Fitting a minibinder to a MarR-type domain from Sphingomonas

The surface covered by this binder is mostly helical, with a nonpolar stretch flanked by acidic and basic side chains, and it takes in both ends of the target chain. It belongs to an HTH marR-type domain-containing protein from Sphingomonas. The binder has 91 residues and meets it mainly through its second and third helices.

Target sequence: MFVEPRWDMLLDLYVARLKELKISVSSLCVAANIPTTTALRHIAELVQHGEIKRTPDPTDQRRAFLDLSDHTFARMNDWIDHCL

Starting binder: HKSESERFRERSEREMKEIRENLREVKEEDPSISDEQVRQNEEAAALKYESYEYIIEKAEKNGKELPEDVQRSIANLLEKRKEQIRKALAQ

Every structure and effect here comes from comparing computer predictions, not from measurement. Each trial mutates the template, meaning the best binder so far, and is judged against it.

The first trial pairs S51M with A59R, and predicted engagement of the target is greatly reduced. In the template, S51 on helix 2 lies against target L11 and V15 and hydrogen bonds to target D12, while A59 touches target L84. The variant has no reliable pose to inspect. Crowding by either longer side chain is a plausible cause.

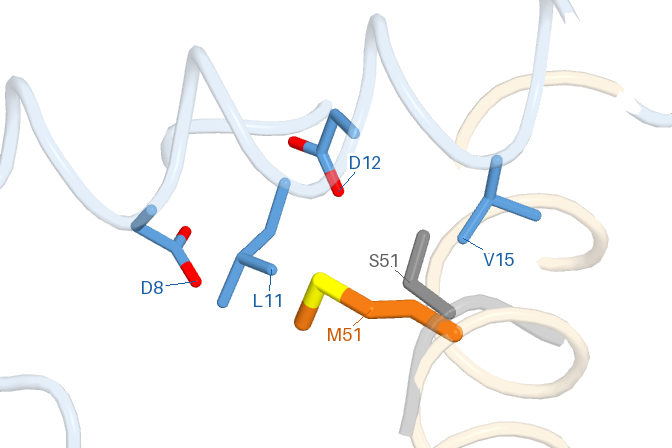
S51M beside target D8, L11, D12 and V15, with the old side chain gray, the new one orange and target residues blue. Only one of the repeated predictions is pictured each time, with dashes for its possible hydrogen bonds; a bond that most other predictions lack is treated as absent in the text.

With K64R and R81Q, affinity will probably increase. Loop residue 64 keeps its contact with target L84 and its hydrogen bond to the backbone of target H82, and arginine also bonds to the L84 backbone. On helix 3, Q81 stays against target N33 but loses arginine's bonds to the backbone of target V30 and A31. Either mutation could be responsible, and both enter the template.

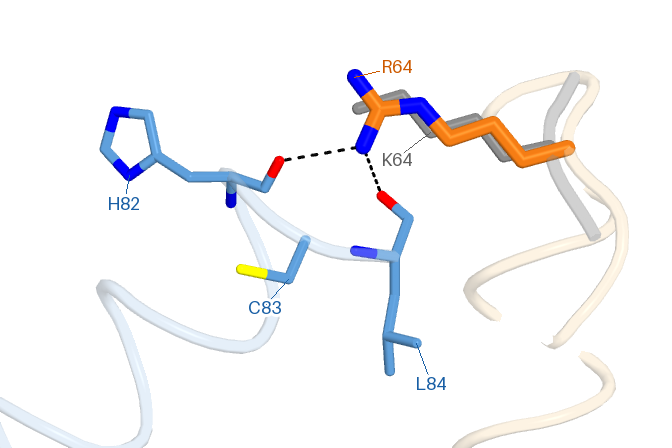
K64R beside target H82, C83 and L84.

If S51I, Y54R and Q81E are built in, the target should find the binder about as tight a partner, though in a different pose. I51 now meets target L11, Y14 and I80. R54 gives up tyrosine's contacts with target Y14, V15 and L18, stays on I80 and forms a salt bridge with target D81. Binder E81 has no stable partner. The new arrangement may offset what is lost, and the template stays.

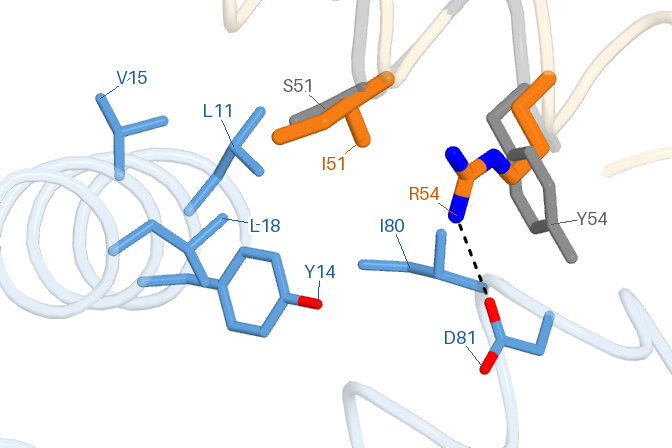
S51I and Y54R near target L11, Y14, V15, L18, I80 and D81, with the old binder laid onto the new pose.

For the N41M variant, predicted affinity holds steady. Asparagine and methionine both just graze target V30, so this helix 2 position seems too peripheral for a greasier side chain to help. The mutation is not kept.

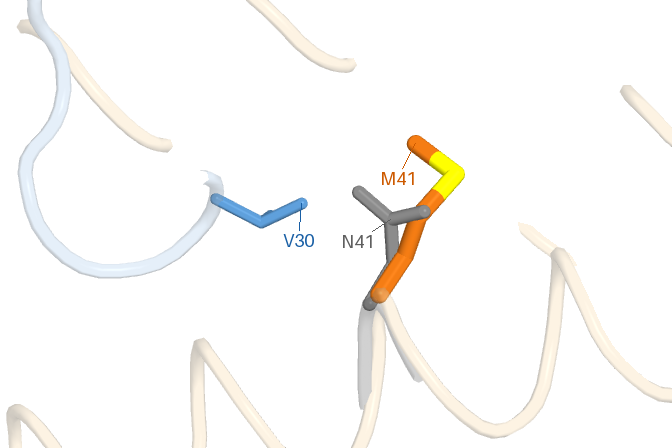
N41M beside target V30.

Once N41F, E50D and Y54R are made, the binder is expected to grip far more loosely. F41 reaches target V30 and D50 forms a salt bridge with target K19, but R54 retains only V15 from tyrosine's nonpolar patch on the target. Binder S51 and Y52 lose packing too. Replacing a broad aromatic ring with a charged chain may be the main cost, though it is not tested alone.

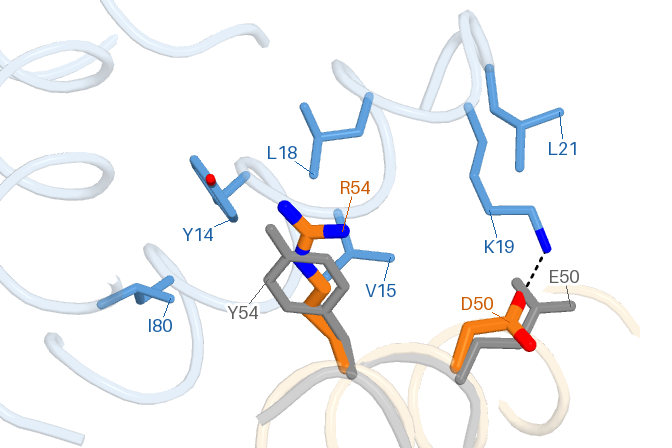
Y54R and E50D near target Y14, V15, L18, K19, L21 and I80.

The combination of Q40Y, S51Y and N62I is predicted to be highly detrimental. Q40 had rested on target S26, S27 and V30, and binder N62 had hydrogen bonded to the backbone of target L84. No dependable pose emerges. Isoleucine's side chain cannot make that bond, and tyrosine may not fit where S51 meets target D12.

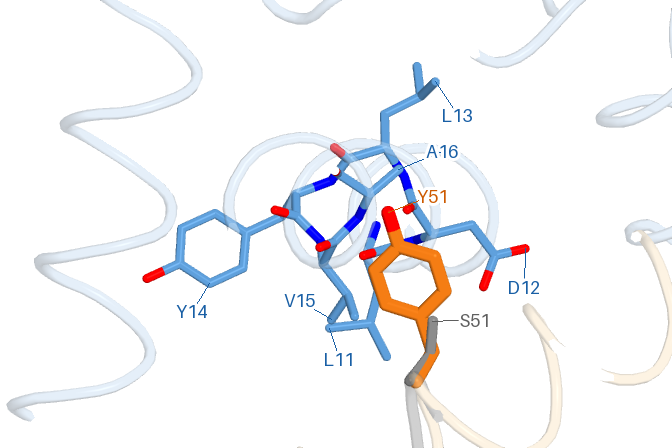
S51Y near target L11 through A16, with the variant laid onto the earlier design's pose.

L77F, on helix 3, improves predicted engagement. Leucine only brushes target D8 and N33, and phenylalanine has no consistent target contact, so direct contacts do not explain the gain. Elsewhere, binder V70 picks up target W79 and Y54 loses target I80, perhaps because the ring adjusts how the helices sit. F77 joins the template.

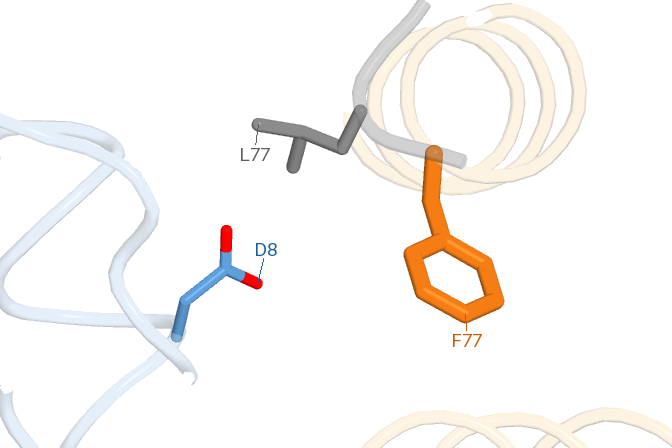
L77F near target D8.

With A44K, L47M and I55L, affinity will probably fall sharply. M47 and L55 keep their predecessors' partners, and K44 adds a hydrogen bond to target N33 while still meeting V30 and A31. Nearby K48, however, loses its packing against target D12 and A31. A long lysine in place of alanine may disturb this close approach.

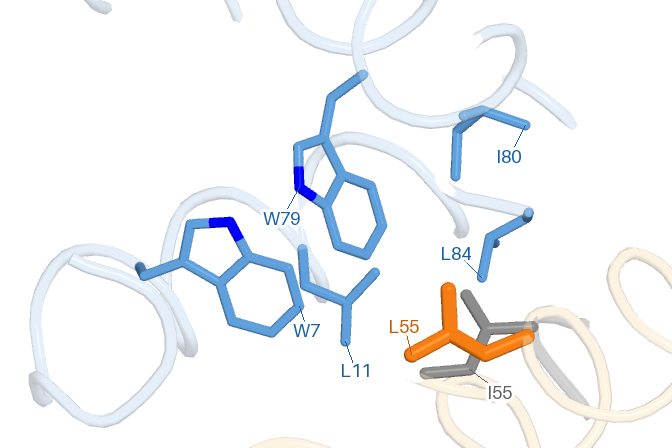
I55L near target W7, L11, W79, I80 and L84.

Given E36Y and S51L, the target should find the binder a much looser partner. Residue 36 makes only glancing contact before and after. L51 still touches target L11 and V15 but cannot make serine's hydrogen bond to D12, and neighboring Y52 loses its hold on target D8 and L11. This suggests that a small polar residue suits position 51 in this pose.

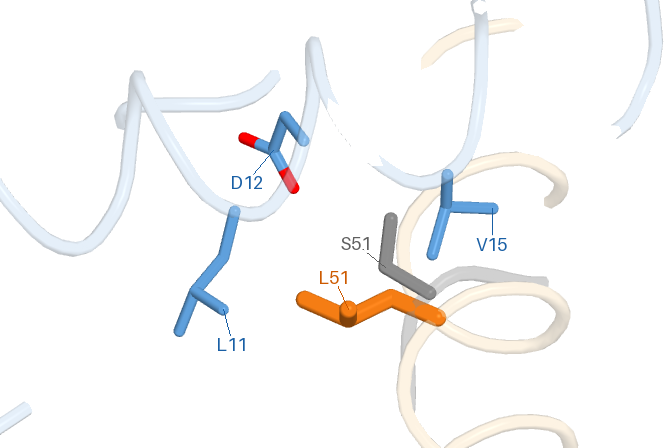
S51L beside target L11, D12 and V15.

For I55L alone, predicted affinity is about unchanged. Both isomers lie against target L11 and L84, although binder Y52 loses its bond to target D8. The earlier decline that included I55L therefore probably involved A44K or L47M. The template keeps isoleucine.

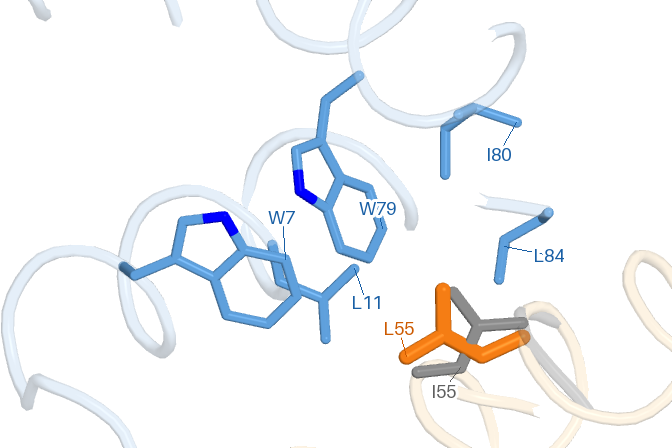
I55L with target W7, L11, W79, I80 and L84 around it.

Once S51I, Y54R and R64K are made, the modelled grip is far looser. The pose shifts: I51 trades target D12 and V15 for Y14, R54 finds no lasting partner, and K64 lacks arginine's bonds to the target backbone. Binder A44 also leaves target V30 and A31. The salt bridge to target D81 seen earlier with S51I and Y54R is absent, so that compensation seems to depend on context.

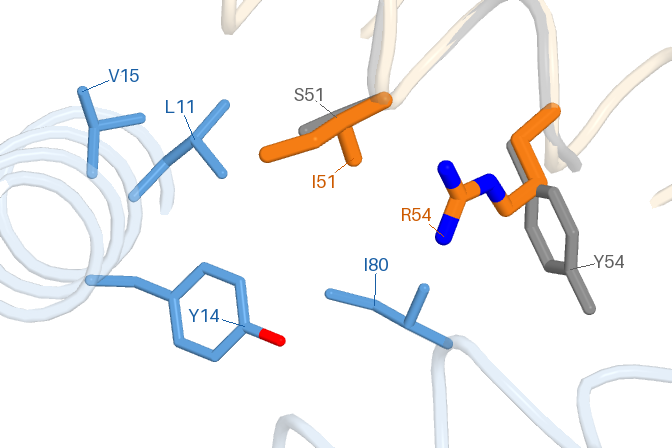
S51I and Y54R near target L11, Y14, V15 and I80, with the old binder laid onto the new pose.

Together, Q40E, A44P and E65D are predicted to be detrimental. E40 loses glutamine's contact with target S26, and D65, in the loop, loses a faint one with target C83. P44 adds target S27 to V30 and A31, but proline lacks the backbone hydrogen a helix needs and may distort helix 2.

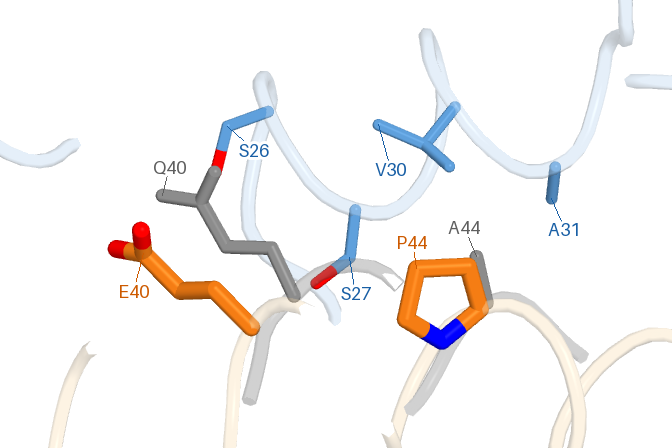
A44P and Q40E near target S26, S27, V30 and A31.

A44T with K48Y greatly reduces predicted engagement. T44 exchanges target V30 for S27. Y48 lies against target D12, A31 and A32 but cannot form lysine's salt bridges with D8 and D12. Leaving those acids without their positive partner is a likely cost, and the branched threonine may add to it.

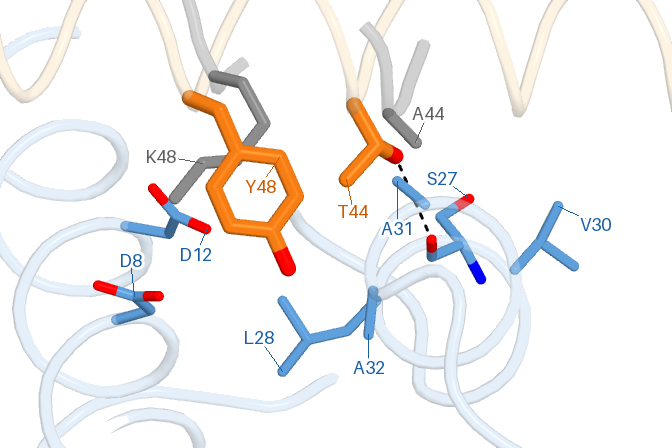
K48Y and A44T near target D8, D12, S27, L28, V30, A31 and A32.

With Q40D, A44G and I55L, affinity will probably rise. D40 stays on target S26, G44 only skims target S27, V30 and A31, and L55 keeps target L11 but leaves L84. Farther along, binder P67 gains target W79, and D69 and V70 gain target V3. Shorter side chains at 40 and 44 may let the binder settle differently, though neither is tested alone. All three mutations carry forward.

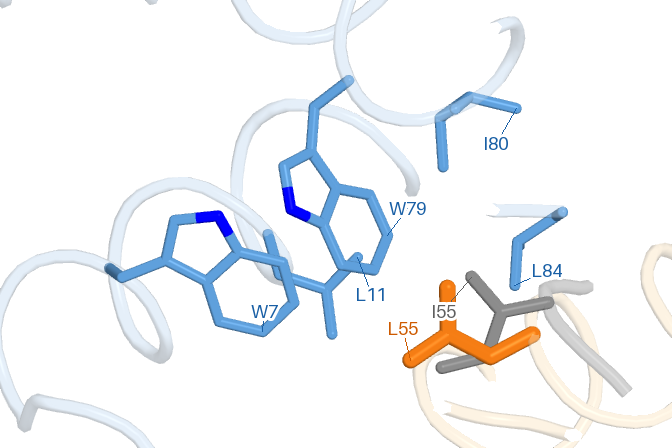
I55L among target W7, L11, W79, I80 and L84.

If Y52I is introduced, the target is expected to find the binder a looser partner. Tyrosine hydrogen bonds to target D8 and covers L11, whereas isoleucine just grazes target M1 and F2. Binder S51 also slips off target L11 and V15. The ring's reach and its hydroxyl appear to suit this border between acidic and nonpolar surface.

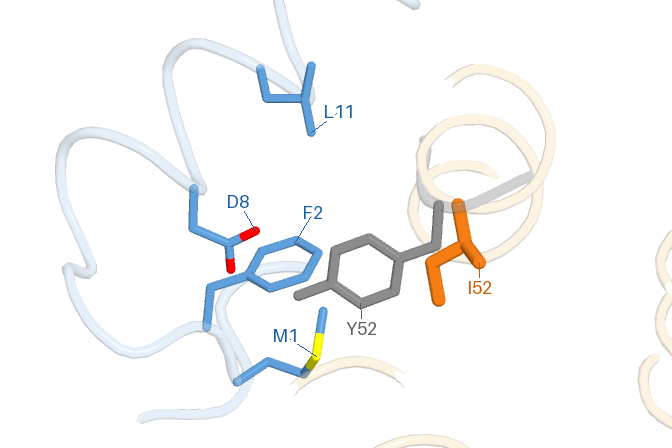
Y52I near target M1, F2, D8 and L11.

For the variant carrying E36Y and P67V, predicted affinity declines. In this template E36 forms a salt bridge with target R62, which tyrosine cannot replace. V67 loses proline's contact with target W79, and binder N62 lets go of target L84. Proline may help shape the loop, but the lost charge pair could matter as much.

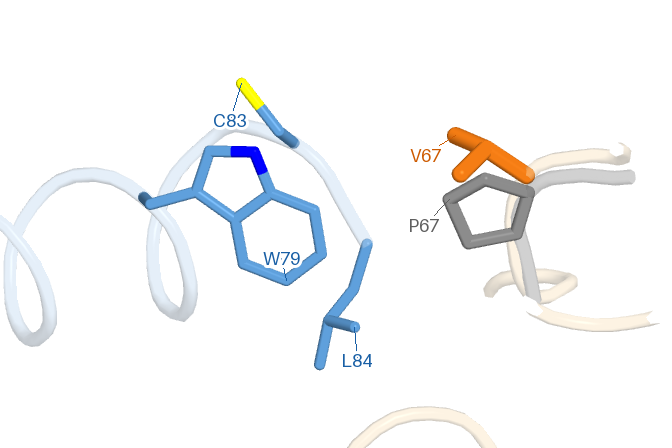
P67V near target W79, C83 and L84.

Once R39Q and L47F are made, the binder should grip much more loosely. Q39 removes a like-charge encounter with target R63, along with most of the contact there. F47 keeps target I23 but moves from D12 and A16 to L21 and S27, and binder Y52 loses its bond to target D8. The ring may be too bulky for leucine's niche.

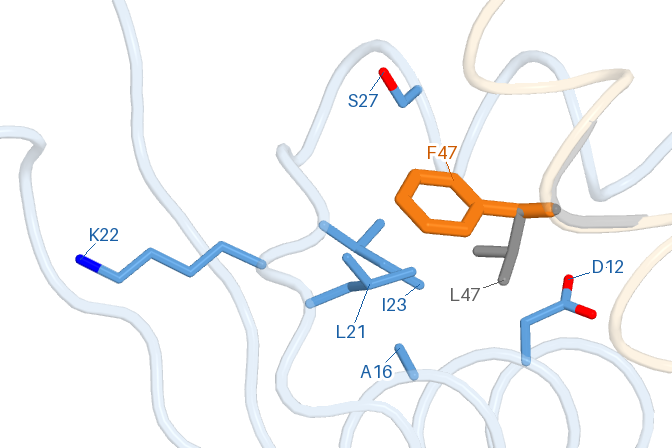
L47F near target D12, A16, L21, K22, I23 and S27.

R64K by itself is predicted to be neutral. Lysine loses the hydrogen bond to the backbone of target H82 but still rests on target L84, which binder L66 now touches too. That bond seems dispensable here, hinting that R81Q contributed to the gain in the second trial. The template keeps arginine.

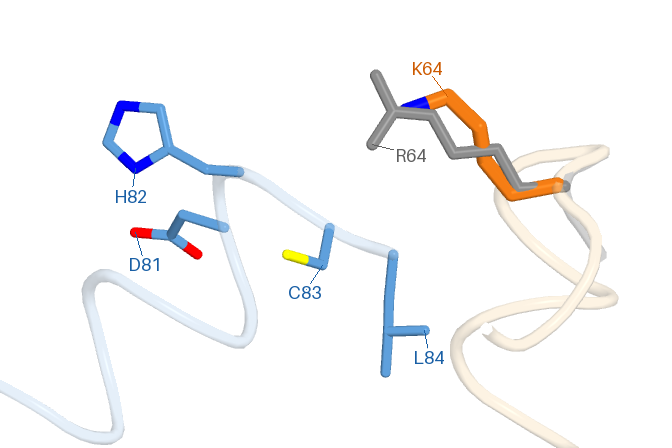
R64K beside target D81, H82, C83 and L84.

E43P, K58E and P67M together reduce predicted engagement severely, and no trustworthy pose remains. In the template, E43 hydrogen bonds to target S27, K58 lies along target I80 and L84, and P67 meets target W79. A proline within helix 2, a reversed charge and a more flexible loop could each contribute.

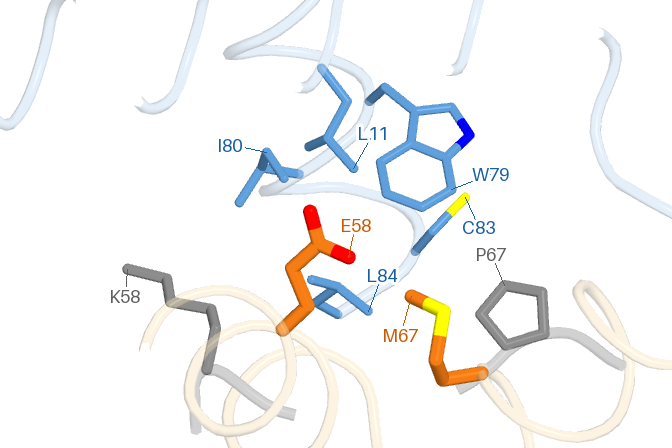
K58E and P67M near target L11, W79, I80, C83 and L84, with the variant laid onto the earlier design's pose.

The best design overall comes from the fourteenth trial and carries Q40D, A44G, I55L, K64R, L77F and R81Q. Its predicted binding is far better than that of the start, and its interface is modelled with confidence.

Final binder: HKSESERFRERSEREMKEIRENLREVKEEDPSISDEQVRDNEEGAALKYESYEYLIEKAEKNGRELPEDVQRSIANFLEKQKEQIRKALAQ

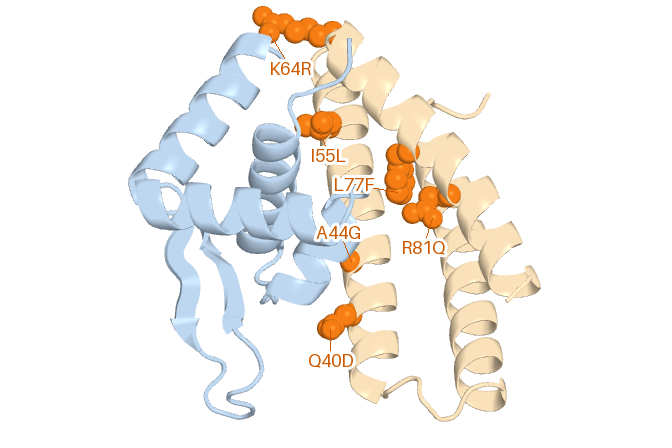
The whole final complex, with the target pale blue, the binder pale orange and side chains that differ from the start as orange spheres.

Against this target, the predictions favor a helix 2 that answers the acids D8 and D12 with a positive K48, a small hydrogen-bonding S51 and a tyrosine at 52. The target's nonpolar L11, Y14, V15 and L18 are covered by aromatic Y54 and leucine or isoleucine at 55, while binder L47 fits beside target A16 and I23. At the edges, acidic E36 and E50 pair with target R62 and K19. Binder K58, N62 and a lysine or arginine at 64 hold target L84, P67 and V70 meet target W79, and helix 3 lies along the target's first residues. Phenylalanine at 77 is favored despite having no stable target contact.

The predictions favor keeping position 44 small, and argue against losing Y52. They also caution against bulk at 51, a ring at 47, removing the charge at 48, arginine at 54 and proline within helix 2, although each of those appears only alongside other mutations.